The target was a nucleotidyltransferase from Bacillota.

Target sequence: MAEKLINGLSKNDFYKIINVFKSYGEIIEKVLLFGSRARGDFKATSDIDLAIIFRSNCEKIYDIKDQLSEQNIIYTIDVLDYDKISNLKLKKYIDIEGKIIFLTSPEGEVIDNMNKVKDKLEDLEKAIKKLNESLSRDPSLDDIVIDATIQRFEFTYELSWKLMKVYLTYNGSLEVTSPRRAIKEAFKDGIIHQGEKWLKMLEDRNRTSHTYDEEIALEIYQNIKNEYINLFNSLLAEMKARVE

Starting nanobody binder, numbered sequentially along the chain: QVQLQESGGGLVMTGGSLRLSCAVSGRVSDDFVLAWFRQAPGKEREFVSGMFWDVPLSYSADSVKDRFTISRDKTKNTVYLQMNSLKPEDTAVYYCAAESDEDSSLTSADEEYHYWGQGTQVTVSS

In silico complex, binder last:
Amino acid sequence: MAEKLINGLSKNDFYKIINVFKSYGEIIEKVLLFGSRARGDFKATSDIDLAIIFRSNCEKIYDIKDQLSEQNIIYTIDVLDYDKISNLKLKKYIDIEGKIIFLTSPEGEVIDNMNKVKDKLEDLEKAIKKLNESLSRDPSLDDIVIDATIQRFEFTYELSWKLMKVYLTYNGSLEVTSPRRAIKEAFKDGIIHQGEKWLKMLEDRNRTSHTYDEEIALEIYQNIKNEYINLFNSLLAEMKARVE
Amino acid sequence: QVQLQESGGGLVMTGGSLRLSCAVSGRVSDDFVLAWFRQAPGKEREFVSGMFWDVPLSYSADSVKDRFTISRDKTKNTVYLQMNSLKPEDTAVYYCAAESDEDSSLTSADEEYHYWGQGTQVTVSS
């Protein structure tokens, strides 16, 4: 059970800090980690040195300091307003060694792997198109149609929950580690509305290892054709609306 | 560190109704998944219905989805199974099961659930 450290911080402590900054996302342009943790020469007891670049002059630094102090993090967190630093040598060091740990768009949206979300969304759209192509063919004329549909279903399903994962983990500040968790959190967030049908689909995805049984394969095929394709289309539409 | 106790079983006539309760004691997290399983004599244990603890999202086996409803009351730490239109085929020992890990599974696979109650007998007579 080795925990991956982020600049010497536990994953939990790092995300506590990020979550505070998300609450101020409309006024924070970016946050830079600097000092020993940014350089990599930190000790276990080293301070956490942060510089905030605000989009406009504001007096929110003290509110942010208060919120950070309430997170029960054992390290000293030093937070500076970058634009109010008078020591030009320090400002230069921050420019050179600083690592961006939080970034927003001009609209106030957190920029954290948005390109990965868009890439997965494009992959999902392509997978749905191929699944529709196999569903448009008559399985009574060529029984390989069922096999191809199931294979394309498997791929489309995997892309669907991984898209939920990437979106929820980075934009929603949620830890998503499994398809079942992805479905639960996507339902809670309103990304999907037919949660029971998504759970039934998860069951059928687990059964695809048994599709050498013709009765099972046909049952899954019919569920894909009659229900699951609609779930994928709804997810695609919802995610396009959120990412636009 | 989680304990489950079923109650509410008994004898009921075909077409009747029965409500099972599962009292949950110990530490309950928002990651809990709770489910009902049943096992008739000489048969394998089978999934009946399940739900997430923190979200009103449930899933039921096709054989019971129109007749059985799972629910929970977070203030009483209790999960319920409302069984309507009972049939002799519903005769079984009913078990409450739970899983608290983040990989928790709201599925028909009983090996995915690590906490189990002792079971309560439901007998449906003709």
């Amino acid at each position: 059970m080795a925990e991956k450290l982020i600049n010497g911080l536990s994953k939990n402590d790092f995300y506590k800090i990020i979550n505070v900054f998300k609450s101020y996302g409309e006024i924070i342009e970016k946050v830079l980690l600097f000092g020993s943790r940014a350089r990599g020469d930190f000790k276990a007891t080293s301070d956490i040195d942060l510089a905030i670049i605000f989009r406009s002059n504001c007096e929110k630094i003290y509110d942010i300091k208060d919120q950070l102090s309430e997170q029960n993090i054992i390290y000293t967190i030093d937070v500076l307003d970058y634009d109010k630093i008078s020591n030009l040598k320090l400002k230069k060091y921050i420019d050179i060694e600083g690592k961006i740990i939080f970034l927003t768009s001009p609209e106030g949206e957190v920029i954290d792997n948005m390109n990965k979300v868009k890439d997965k969304l494009e992959d999902l759209e392509k997978a749905i198109k191929k699944l529709n192509e196999s569903l448009s063919r008559d399985p009574s004329l060529d029984d390989i149609v069922i096999d191809a549909t199931i294979q394309r279903f498997e791929f489309t399903y995997e892309l669907s929950w991984k898209l939920m994962k990437v979106y929820l983990t980075y934009n929603g500040s949620l830890e998503v580690t499994s398809p079942r968790r992805a479905i639960k959190e996507a339902f809670k967030d309103g990304i999907i509305h037919q949660g029971e049908k998504w759970l039934k689909m998860l069951e059928d995805r687990n059964r695809t290892s048994h599709t050498y049984d013709e009765e099972i394969a046909l049952e899954i095929y019919q569920n894909i054709k009659n229900e699951y394709i609609n779930l994928f289309n709804s997810l695609l539409a919802e995610m396009k609306a959120r990412v636009e | 560190q989680v304990q489950l106790q079923e109650s509410g079983g008994g004898l009921v006539m075909t077409g009747g109704s029965l409500r099972l309760s599962c009292a949950v004691s110990g530490r309950v997290s928002d990651d809990f998944v709770l489910a009902w399983f049943r096992q008739a004599p000489g048969k394998e244990r089978e999934f009946v219905s399940g739900m997430f603890w923190d979200v009103p999202l449930s899933y039921s086996a096709d054989s019971v989805k129109d007749r059985f409803t799972i629910s929970r009351d977070k203030t009483k730490n209790t999960v319920y199974l409302q069984m309507n239109s009972l049939k002799p085929e519903d005769t079984a020992v009913y078990y409450c099961a739970a899983e608290s890990d983040e990989d928790s599974s709201l599925t028909s696979a009983d090996e995915e659930y690590h906490y189990w109650g002792q079971g309560t007998q439901v007998t449906v007579s003709s």

All structures and outcomes here were computed by structure prediction, and none was confirmed by experiment.

## Mutant 1: Y59H+S105I

With Y59H+S105I, the modelled interface deteriorated sharply from the starting design. The binder's Y59, in CDR2, had rested against target residues E196, L199 and E203, while its S105, in CDR3, only grazed the target's R180. The mutant could not be placed reliably, so its contacts were unknown. The smaller, more polar histidine may have covered L199 less well, but isoleucine could also have disturbed CDR3.

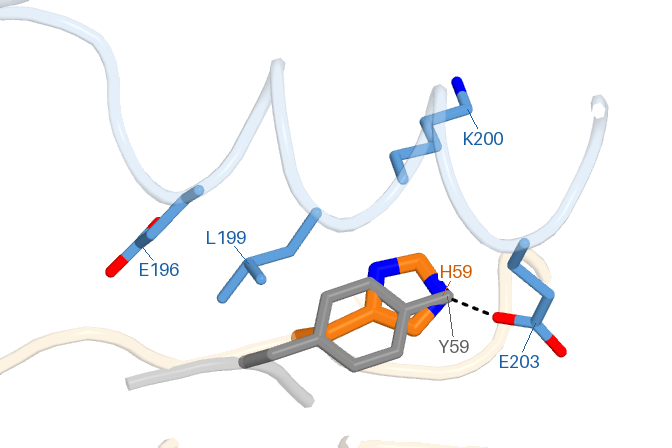
Y59H is shown with target residues E196, L199, K200 and E203, with the old side chain in gray, the new one in orange and the target's residues in blue. Throughout, dashed lines are the polar contacts of just the one model drawn; the text follows the consensus of the predictions, so the two can differ.

## Mutant 2: L106I+S108Y

The CDR3 pair L106I+S108Y caused a large deterioration of the modelled interface. The binder's L106 had lightly brushed the target's R180, L199 and E203, and its S108 had hydrogen-bonded to E203 through both backbone and side chain. No dependable binding arrangement emerged. Tyrosine holds its hydroxyl much farther out than serine and probably could not reproduce that side-chain bond, although isoleucine's branching near the backbone may also have mattered.

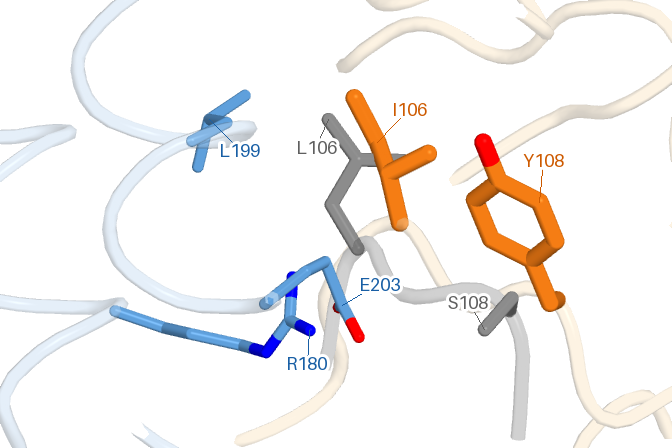
L106I+S108Y is shown with target residues R180, L199 and E203.

## Mutant 3: D54S+S108P

The modelled interface deteriorated severely with D54S+S108P. In CDR2, the binder's D54 had formed salt bridges with the target's K184 and K188, which neutral serine cannot do. Proline at binder position 108 offered neither a hydroxyl nor a backbone NH for the target's E203. Either loss could explain why the mutant had no reliable placement.

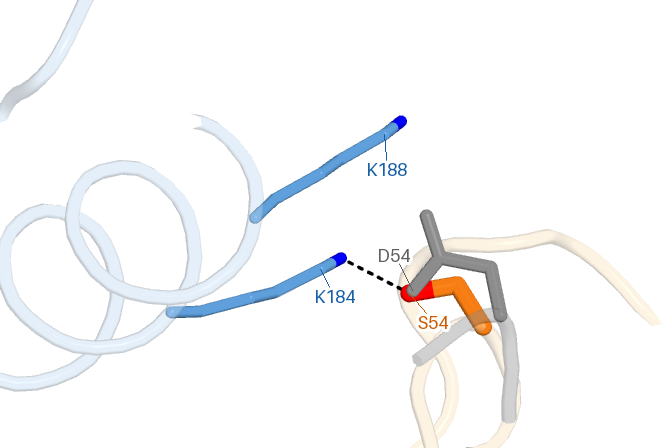
D54S is shown with target residues K184 and K188.

## Mutant 4: V55Y

V55Y alone made the modelled interface deteriorate greatly. The binder's V55, in CDR2, had nestled against the target's K184 and K188, whose hydrocarbon stems can accommodate a small nonpolar neighbor. With tyrosine, the position of the binder became uncertain. The ring was probably too bulky for this spot beside the D54 salt bridges.

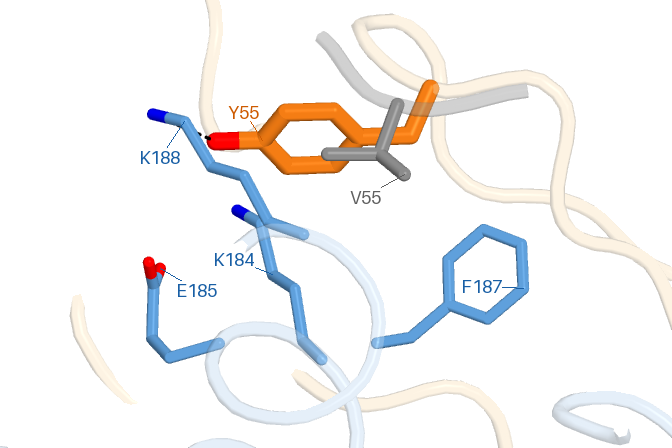
V55Y is shown with target residues K184, E185, F187 and K188.

## Mutant 5: S58T+L106F

S58T+L106F improved the modelled interface. In CDR2, the binder's T58 kept serine's marginal contact with the target's E196 and L199. In CDR3, F106 was as loosely engaged as leucine had been, skimming target residues R180, L202 and E203 instead of R180, L199 and E203.

The clearer gains lay elsewhere in CDR3: the binder's D101 backbone hydrogen-bonded to the target's R180, and its E102 formed a salt bridge with R181. The substitutions may have helped the loop settle against these arginines, though neither could be credited alone. Both were carried forward in the best design so far.

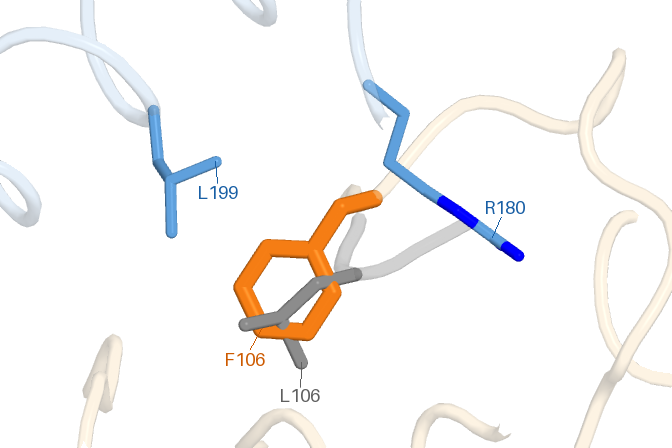
L106F is shown with target residues R180 and L199.

## Mutant 6: F106Y+T107K

Adding F106Y+T107K to the best design so far led to a steep deterioration of the modelled interface. The binder's F106 had only skimmed the target's R180, L202 and E203, and its T107 had no consistent contact. The mutant yielded no trustworthy placement, and those sparse contacts did not explain why. An added hydroxyl near the target's leucine, or a positive charge near R180, might have been unfavorable.

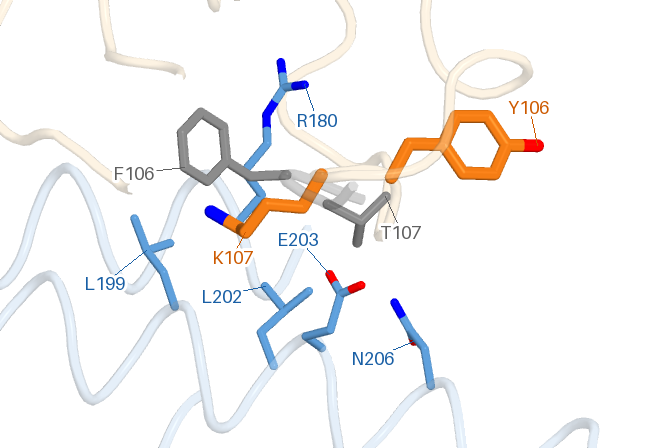
F106Y+T107K is shown laid onto the earlier design's pose, with target residues R180, L199, L202, E203 and N206.

## Mutant 7: V33N+V55P

Under V33N+V55P, the modelled interface deteriorated heavily. The binder's V33, in CDR1, had leaned on the target's R180, which asparagine hardly reached. P55 lay against target residues K184, F187 and K188, where valine in the best design so far had contacted only K188.

The binder also gained contacts from L57 and T58 to the target's E196. However, its D54 lost the salt bridges to K184 and K188, its Y59 left K200, and its D62 came close to the target's similarly charged E219. Proline may have reshaped CDR2, trading valuable charge pairs for packing, but a role for N33 could not be excluded.

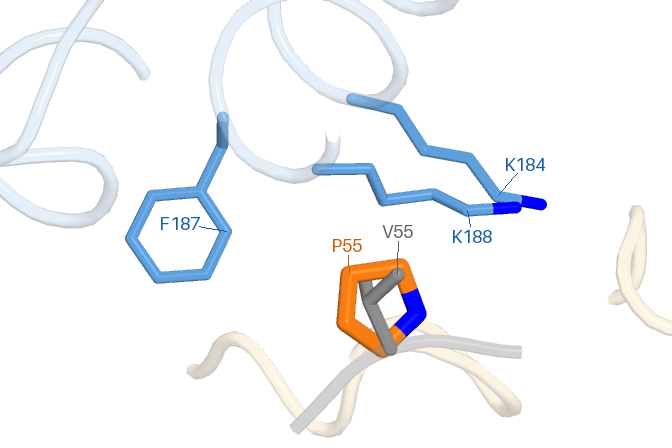
V55P is shown with target residues K184, F187 and K188.

## Mutant 8: S100Y

The modelled interface deteriorated with the CDR3 substitution S100Y. The binder's serine had made little contact with the target's R180, and Y100 hydrogen-bonded to it through the backbone, an interaction that needs no aromatic ring. The binder's D101 gained salt bridges to the target's R181 and K184, and its V55 reached F187, but its E102 lost the bridge to R181. That loss may have mattered, although the contacts did not clearly account for the outcome.

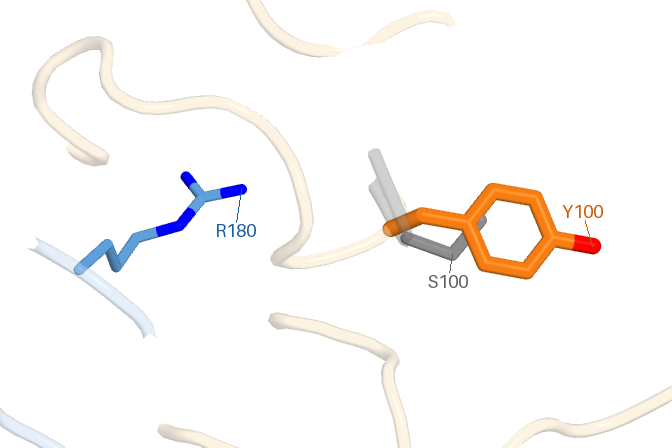
S100Y is shown with target residue R180.

## Mutant 9: S104D+A109P

Two CDR3 substitutions, S104D+A109P, brought an improvement in the modelled interface. The binder's S104 had only grazed the target's R180, whereas D104 sat against P179 and made a backbone hydrogen bond to N206, with no salt bridge of its own. Binder position 109 had no consistent contact as either alanine or proline, so any benefit there was probably indirect, perhaps from a stiffer loop.

In the binder's CDR2, V55 gained contact with the target's F187, L57 met E196, and T58 hydrogen-bonded to E196. The binder gave up V33's contact with R180, E102's backbone bond to S178 and S108's hydrogen bond to E203. The pair, whose separate effects were unknown, joined S58T+L106F in the best design so far.

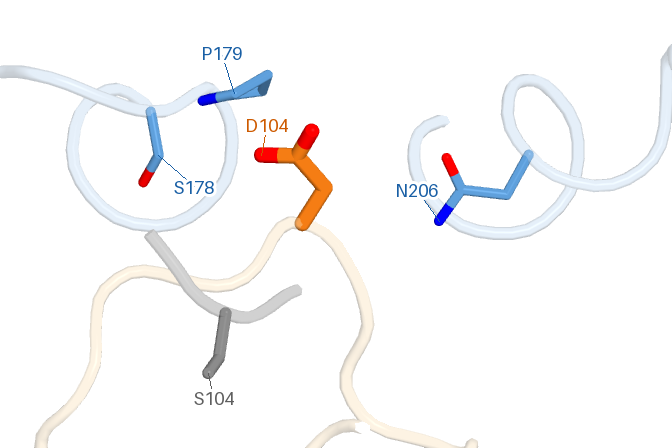
S104D is shown with target residues S178, P179 and N206, with the old binder laid onto the new pose.

## Mutant 10: D101S

D101S left the modelled interface essentially unchanged. Aspartate and serine at this CDR3 position both hydrogen-bonded to the target's R180 through the binder's backbone, which suggested that the negative charge was dispensable in this design. D101 was retained.

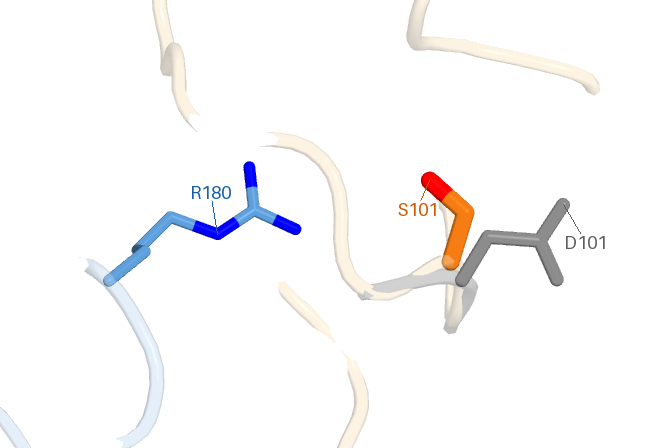
D101S is shown with target residue R180.

## Mutant 11: Y59W

Y59W produced a deterioration of the modelled interface. The binder's tyrosine had spanned target residues L199, K200 and E203, but tryptophan kept only L199. The binder's S105 and T107 both lost their hydrogen bonds to E203, T107 also lost its packing there, and D31 approached the target's similarly charged E185. The larger ring appeared to fit poorly and to unsettle the neighboring CDR3 contacts.

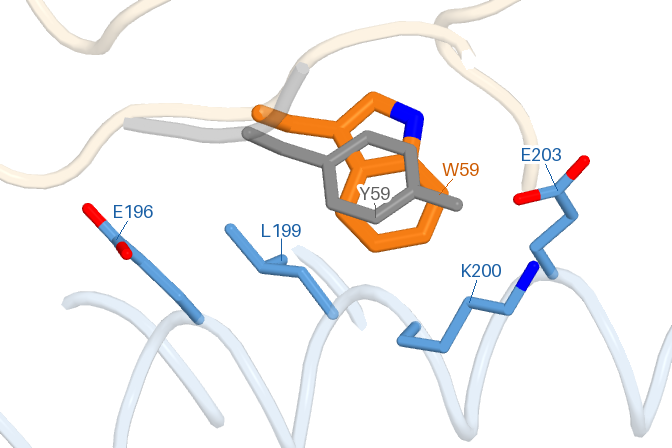
Y59W is shown with target residues E196, L199, K200 and E203.

## Mutant 12: F52G+D54V

A drastic deterioration of the modelled interface followed F52G+D54V in CDR2. The binder's F52 had lain across the target's R180, K184 and L199, and its D54 had bridged K184 and K188 while sitting near the negatively charged E185. No credible placement was found for the mutant. Glycine removed the ring and valine removed the charge, and any relief of repulsion from E185 apparently could not compensate.

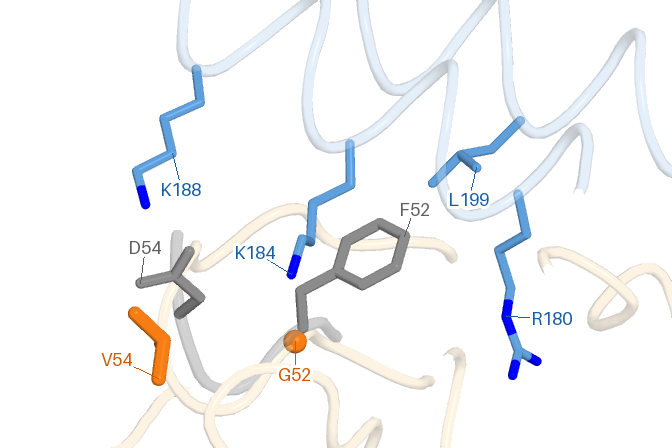
F52G+D54V is shown laid onto the earlier design's pose, with target residues R180, K184, K188 and L199.

## Mutant 13: D103G

The modelled interface improved with D103G in CDR3. The binder's aspartate had used its backbone to hydrogen-bond to the target's R180. Glycine bonded directly to the backbone of R180 and added a backbone bond to the target's S178. Lacking a side chain, it probably let the loop approach more closely or bend more easily.

The binder's V33 also regained contact with R180 and its D54 pressed against K188, although its D31 came near the target's acidic E185. D103G was carried into the best design so far.

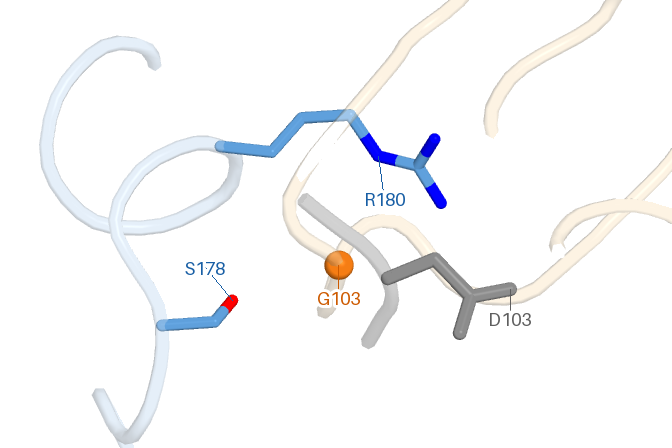
D103G is shown with target residues S178 and R180.

## Mutant 14: Y113F

With Y113F, the modelled interface stayed about the same. Either ring at this CDR3 position of the binder made only glancing contact with the target's R180, so the hydroxyl seemed to contribute little. Y113 was kept.

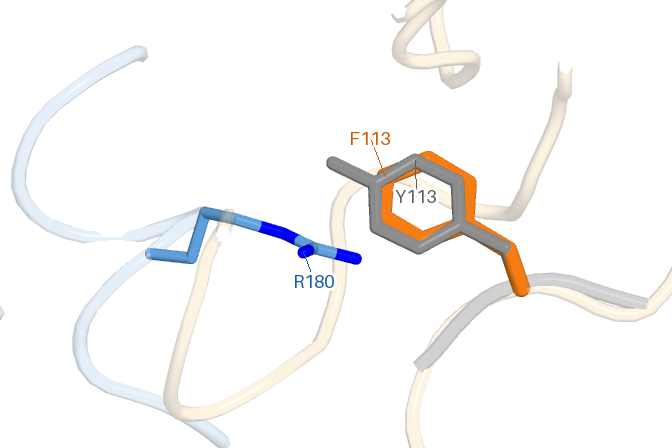
Y113F is shown with target residue R180.

## The final design

The best design overall was mutant 13, carrying S58T+D103G+S104D+L106F+A109P. Its modelled interface was confidently predicted and greatly improved over the start.

Final sequence: QVQLQESGGGLVMTGGSLRLSCAVSGRVSDDFVLAWFRQAPGKEREFVSGMFWDVPLTYSADSVKDRFTISRDKTKNTVYLQMNSLKPEDTAVYYCAAESDEGDSFTSPDEEYHYWGQGTQVTVSS

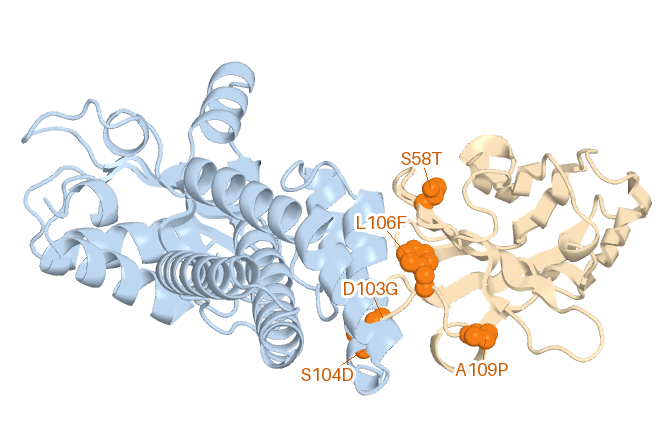
The whole final complex is shown with the target in pale blue, the binder in pale orange and the side chains that differ from the start as orange spheres.

## What the predictions favored

The predictions favored acidic binder residues facing the target's basic patch: D54 at K184 and K188, D31 at R181 and K184, E102 at R181, and E112 at R180. Every mutant that lost the D54 bridges deteriorated greatly, although each carried two substitutions. The target's nearby E185 was a reason for caution about adding more negative charge.

They also favored closely fitted packing in CDR2, with the binder's F52 and L57 around the target's L199, a compact valine at 55 beside K184, F187 and K188, and tyrosine at 59 across L199, K200 and E203. Larger rings were disfavored, as V55Y and Y59W each showed alone.

Along target residues T177 to R181, the predictions favored a closely approaching CDR3 backbone, with glycine at binder position 103 and serine rather than tyrosine at 100. The binder's small hydroxyl side chains served the target's acids, T58 at E196 and S105 and T107 at E203. T58, D104, F106 and P109 were supported only in their pairs, while binder positions 101 and 113 tolerated the substitutions tried. Overall, the predictions favored preserving the charge pairs and backbone hydrogen bonds, and avoiding extra bulk or packing gained at their expense.